Researcher: The target is a DUF6883 domain-containing protein from Methylobacteriaceae: MSLDDQPTSWLIDQDKITKYLLNLTHRSGGPKPRFFLAFGFAIERPQILAHALASHPILNPPGRERTMPLGYPRLVFEGPLETPDGRAPQIRTVWQCEHPTEARFLTAVPLTR

The starting antibody Fv, numbered sequentially along its heavy (HC) and light (LC) chains, is: VH: QVQLQESGPGLVKPSETLSLTCTVSGFSMELKDFHWVRQAPGKGLEWLGVIRAYGRTYYNTPFTSRLTISVDTSKNQFSLKLSSVTAADTAVYYCARAFIFVIEHWGQGTLVTVSS VL: EIVLTQSPDFQSVTPKEKVTITCRASQSVYRRLHWYQQKPDQSPKLLIKHASTLESGIPSRFSGSGSGTDFTLTINSLEAEDAATYYCQQSLRFPATFGQGTKLEIK

In silico complex, binder last:
Amino acid sequence: MSLDDQPTSWLIDQDKITKYLLNLTHRSGGPKPRFFLAFGFAIERPQILAHALASHPILNPPGRERTMPLGYPRLVFEGPLETPDGRAPQIRTVWQCEHPTEARFLTAVPLTR
Amino acid sequence: QVQLQESGPGLVKPSETLSLTCTVSGFSMELKDFHWVRQAPGKGLEWLGVIRAYGRTYYNTPFTSRLTISVDTSKNQFSLKLSSVTAADTAVYYCARAFIFVIEHWGQGTLVTVSS
Amino acid sequence: EIVLTQSPDFQSVTPKEKVTITCRASQSVYRRLHWYQQKPDQSPKLLIKHASTLESGIPSRFSGSGSGTDFTLTINSLEAEDAATYYCQQSLRFPATFGQGTKLEIK
């Protein structure tokens, strides 16, 4: 995928937020819910984290493409995440490019600490 | 149905503070970004700054020391204050609403003249 | 700062002709470029977002193309109501920037 052909639509399943990133009891979430909650996100307002995650690729260009031998290509962005408390911690977001103009959110990984 | 309406004084004296308010109707202000853009008479569009849905602001470089954008969600309003104005600040001022950096709706604009 | 340079600055056009306006960015903006129409004494109106996506309610005679640094707005069959100034705008980086504008007048 050319960098000039990157998606303009960044899709996020709400379950990724409510059942994974902000869910303290999720098996595979690890430290992620504590991280996001500490920066002012709340499970009662999942749309705030969704908005921040959808903004992250746009605010942190150009990202990098990862070729997946048996799947869709991925785009990876690293940089500050806008947060309700304004601290803007460094994170990595990973997106699956399922269509030429659309990417689907896979995960977010804290890069601080 | 989405409407943005600028209000404020049309005349401001040099060295004073230009203060404008944009009232938003037809939807909640949550999850939207709000911009100010100006246009000097006969000239092009100049982006001034934005207040993001969660409250963070970004200002165009020439204005970082003079510009404040703020929001009052209880009144469905956001505001611009531009201090220490000169005649070069005479322009039509537009407020605008964006979703994730795409400006979708513009106010009607209000002319502000800086003159003694 | 990303500079957007439009061409031409001004064009006098005949109805029903095809009109092409270009916008060149000083560095790649990918597809994060948008087009606005501003009629005399009116506020701007979004025509095209993300280089080529037509905004709801905009006539199909308008189209956009390009990515990276070179972008084109096309009006396939000009109508009298299309007399306006057209601006490109990039949303890749703050500060957001506009092109200098292209004014279309009807002959």

Modeller: All structures and effects on binding here are computed rather than measured.

Researcher: Does HC E30R make the antibody a weaker binder?

Modeller: Yes, it is predicted to be far weaker. In CDR-H1, HC E30 forms a salt bridge with target R45 and a hydrogen bond with Q47. The candidate has no reliable pose, but putting one arginine beside another plausibly turns attraction into repulsion.

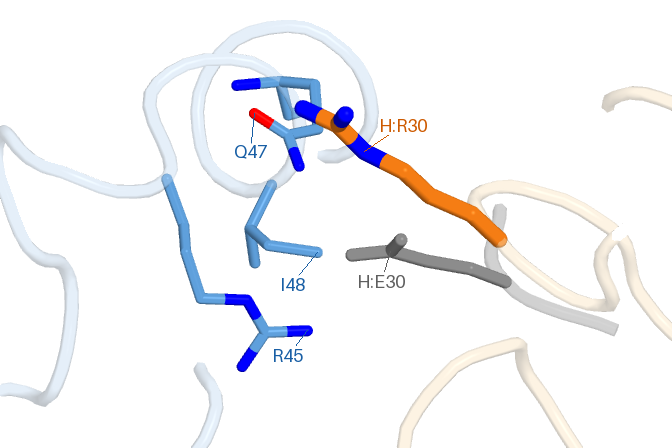
HC E30R is overlaid on the earlier pose, with the old side chain gray, the new one orange and target R45, Q47 and I48 blue. Each close-up shows one of several predicted models, with close polar atoms joined by dashes; the description keeps to bonds found in a majority of the models.

Researcher: Is LC R32Q good or bad for binding?

Modeller: Bad, by prediction. LC R32 in CDR-L1 rests against target I58. The shorter, neutral glutamine may not replace that contact, though its placement is uncertain.

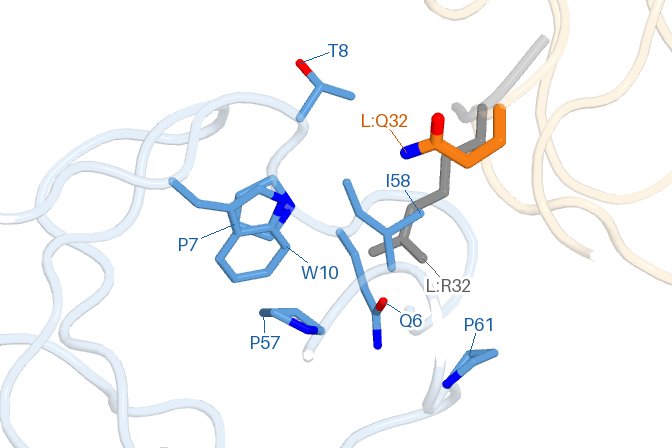
LC R32Q is shown near target P57, I58 and P61.

Researcher: Is LC R31E likely to hurt the interaction?

Modeller: Yes, it is expected to hurt. LC R31 only grazes target D4, D5, Q6 and T8. The candidate cannot be placed confidently, but glutamate probably suits those two aspartates poorly. The start remains the best design so far.

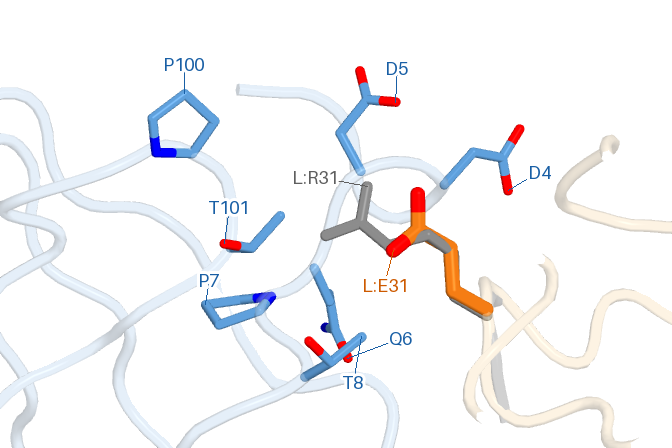
LC R31E is shown with target D4, D5, Q6 and T8.

Researcher: Would HC Y54F help or hurt?

Modeller: It helps predicted binding greatly, giving the best design so far. The CDR-H2 tyrosine hydrogen-bonds to target E82 and lies against E82 and T83. Phenylalanine lacks the hydroxyl and contacts target I48, A52, E82 and P84, between a helix and a loop. That nonpolar packing seems to outweigh losing the hydrogen bonds to E82 from both HC Y54 and HC Y58.

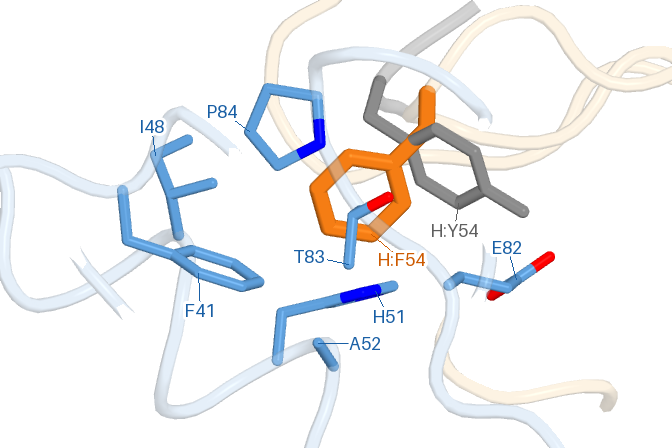
HC Y54F appears among target I48, A52, E82, T83 and P84.

Researcher: Does adding LC R31K weaken binding?

Modeller: Yes, modelled binding is weaker, so arginine stays. In the best design so far, LC R31 touches target D5 and T8 and forms a salt bridge with D5. Lysine keeps only the T8 contact, suggesting that arginine's reach and broad charged group matter beyond charge alone.

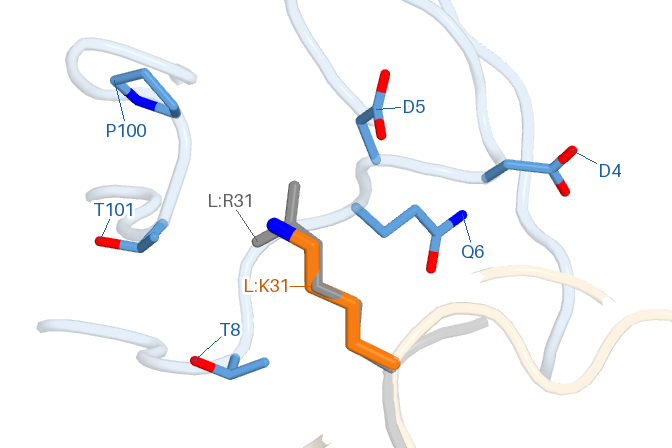
LC R31K is shown beside target D5 and T8.

Researcher: Good or bad for binding: HC I100L?

Modeller: Good, the predictions say, and it is carried forward. Isoleucine in CDR-H3 contacts target H51 and I58, whereas leucine contacts H51 and A54. The two are the same size, so branching farther from the backbone may fit this helical surface better.

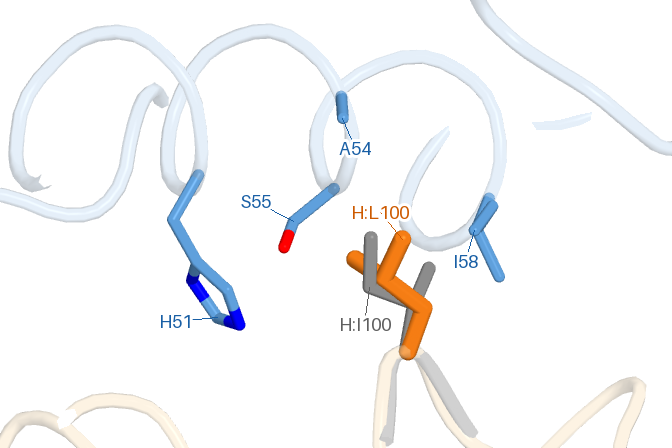
HC I100L appears with target H51, A54, S55 and I58.

Researcher: Is HC E30T likely to do harm?

Modeller: Yes, computed binding falls. HC E30 now lies against target I48, which threonine scarcely reaches. Losing length, and perhaps negative charge, could account for it. Glutamate stays.

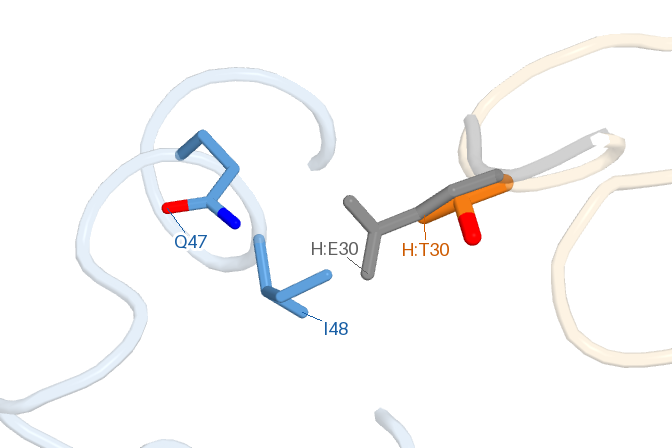
HC E30T is shown near target Q47 and I48.

Researcher: Would HC F54M help or hurt?

Modeller: Neither, really: predicted binding is similar, and phenylalanine stays. Methionine keeps the contacts with target I48, E82, T83 and P84 but misses A52. Elsewhere, HC E30 leaves target I48 and HC F99 leaves target H51. A flexible hydrophobic chain can apparently stand in for the ring.

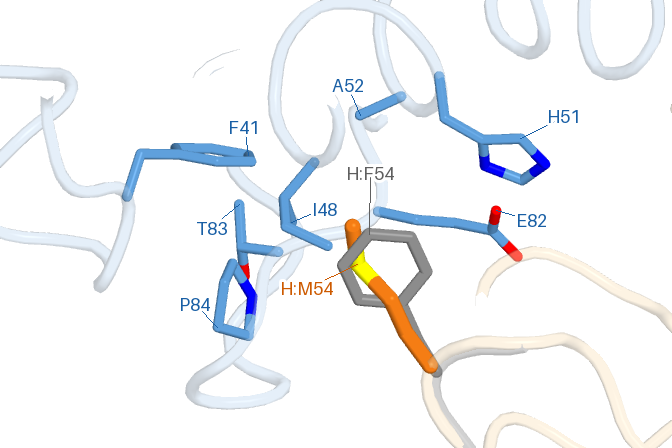
HC F54M appears among target I48, A52, E82, T83 and P84.

Researcher: Does HC A98S make a weaker binder?

Modeller: No, modelled binding is essentially unchanged. Neither side chain at this CDR-H3 position touches the target consistently, so the added hydroxyl has no evident partner there. Alanine is retained.

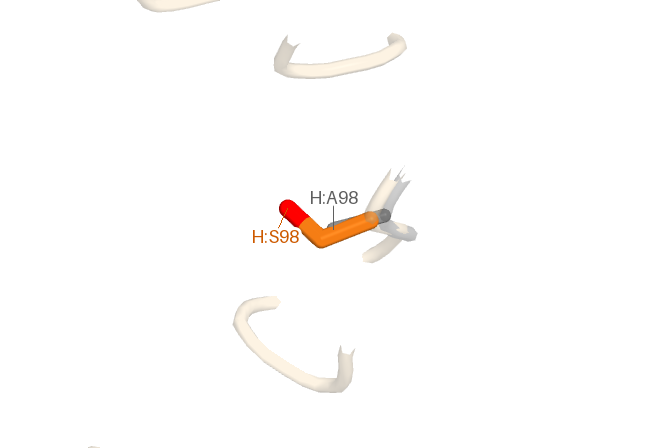
HC A98S is shown with no target residue close enough to draw.

Researcher: Is HC R52T good or bad?

Modeller: Good for predicted binding, and this candidate becomes the best design so far. In CDR-H2, arginine's salt bridge with target E82 gives way to threonine's hydrogen bond and packing with the same residue. HC L100 gains target S55 and I58, and LC F94 gains target L59. Meanwhile, HC E30 loses target I48, HC F101 loses target S55, and the backbone hydrogen bond between HC L31 and target H51 disappears. The smaller side chain may let the surrounding loops settle more favorably.

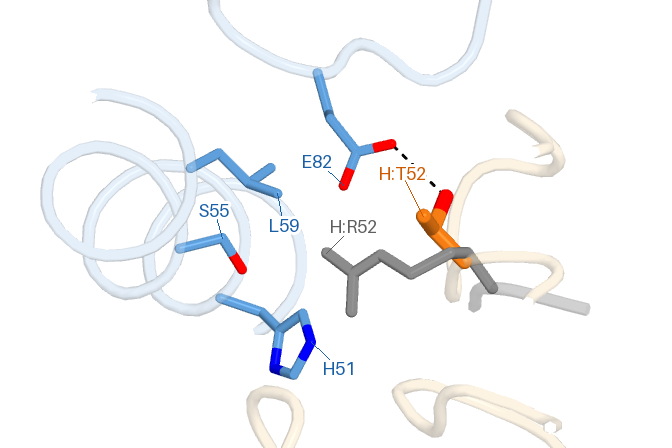
HC R52T appears with target H51, S55, L59 and E82.

Researcher: Is HC F54I likely to hurt?

Modeller: Yes, binding is expected to weaken. Isoleucine holds on to target E82, T83 and P84 but loses I48 and A52 on the helix. HC L31 regains its backbone hydrogen bond with target H51, while HC F99 loses contact with that histidine. Since methionine also misses A52 without a penalty, failing to reach I48 is the likelier cause.

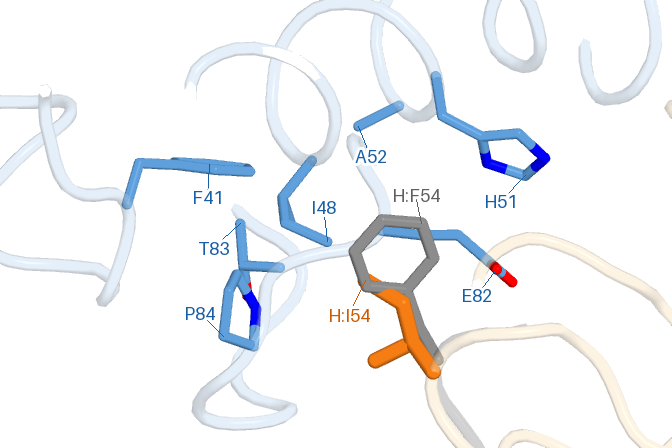
HC F54I is shown with target I48, A52, E82, T83 and P84.

Researcher: Would HC F54E help or hurt the interaction?

Modeller: It hurts badly in the predictions, so phenylalanine stays. No dependable pose emerges, but glutamate would presumably bring a charge against nonpolar target I48, A52 and P84, right beside the like-charged E82.

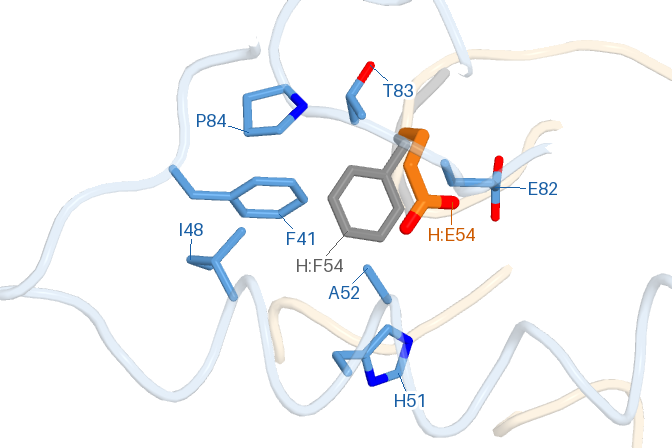
HC F54E is overlaid on the earlier pose near target I48, A52, E82 and P84.

Researcher: Does HC E104D weaken binding?

Modeller: No, computed binding is about the same, and the mutation is not kept. Neither acid at this CDR-H3 position makes lasting contact with the target. HC E30 regains target I48, with no evident benefit.

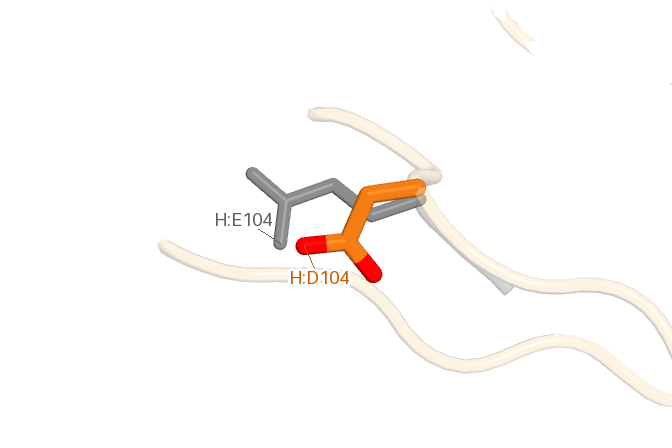
HC E104D appears with no target residue near enough to draw.

Researcher: Good or bad for binding: HC G55K?

Modeller: Neither, by prediction, so glycine stays. Although this position adjoins HC F54, neither glycine nor lysine steadily engages the target, which may be why the added bulk and charge are tolerated.

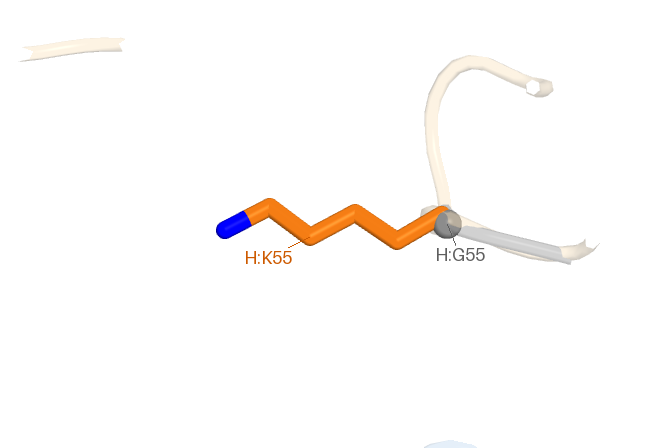
HC G55K is shown with no target residue in drawing range.

Researcher: Is LC Y30F likely to hurt the interaction?

Modeller: No, it is expected to stay about the same. The CDR-L1 tyrosine lies against target L3, D4, Q6 and P62, and phenylalanine keeps all but L3. The hydroxyl seems dispensable, but removing it brings no clear gain, so tyrosine stays.

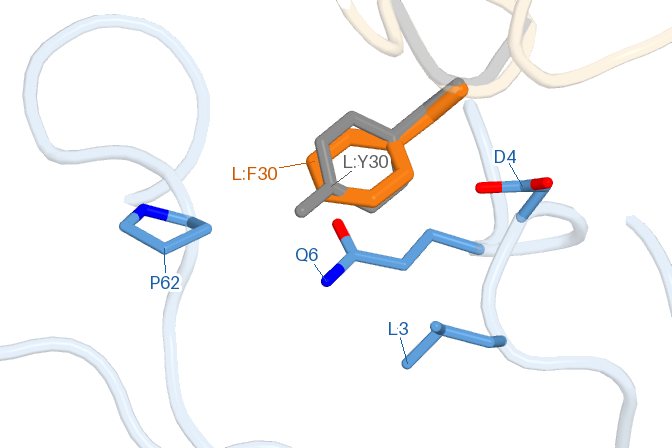
LC Y30F appears beside target L3, D4, Q6 and P62.

Researcher: Which design ranks best overall?

Modeller: The one combining HC Y54F, HC I100L and HC R52T, which has a confidently modelled interface and is predicted to bind far better than the start: VH: QVQLQESGPGLVKPSETLSLTCTVSGFSMELKDFHWVRQAPGKGLEWLGVITAFGRTYYNTPFTSRLTISVDTSKNQFSLKLSSVTAADTAVYYCARAFLFVIEHWGQGTLVTVSS VL: EIVLTQSPDFQSVTPKEKVTITCRASQSVYRRLHWYQQKPDQSPKLLIKHASTLESGIPSRFSGSGSGTDFTLTINSLEAEDAATYYCQQSLRFPATFGQGTKLEIK

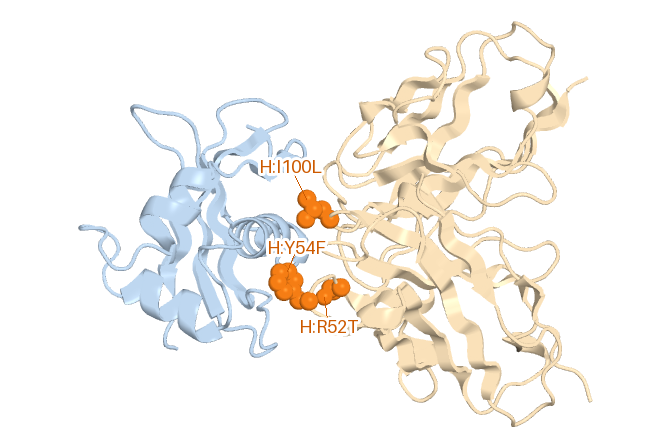
The whole final complex shows the target in pale blue, the antibody in pale orange and the side chains changed from the start as orange spheres.

Researcher: What does this target want from a binder?

Modeller: The predictions favor a hydrophobic side chain at HC 54 that spans from target I48 to the loop from E82 to P84, either phenylalanine or methionine. They prefer threonine to arginine at HC 52, hydrogen-bonding to target E82, and leucine to isoleucine at HC 100, along target H51, A54, S55 and I58. HC F101 and LC F94 extend the nonpolar contact to target L59, though no candidate tests them.

They also favor keeping glutamate at HC 30 near target R45, arginine at LC 31 near target D5, and arginine at LC 32, which in the final design hydrogen-bonds to the backbone of target P57 and I58. Tyrosine and phenylalanine both serve at LC 30.

They disfavor reversing the charge at HC 30 or LC 31, and even the milder HC E30T, LC R31K and LC R32Q. At HC 54, tyrosine, isoleucine and glutamate all lower predicted binding. The mutations at HC 55, 98 and 104, which lack steady target contact, make little difference.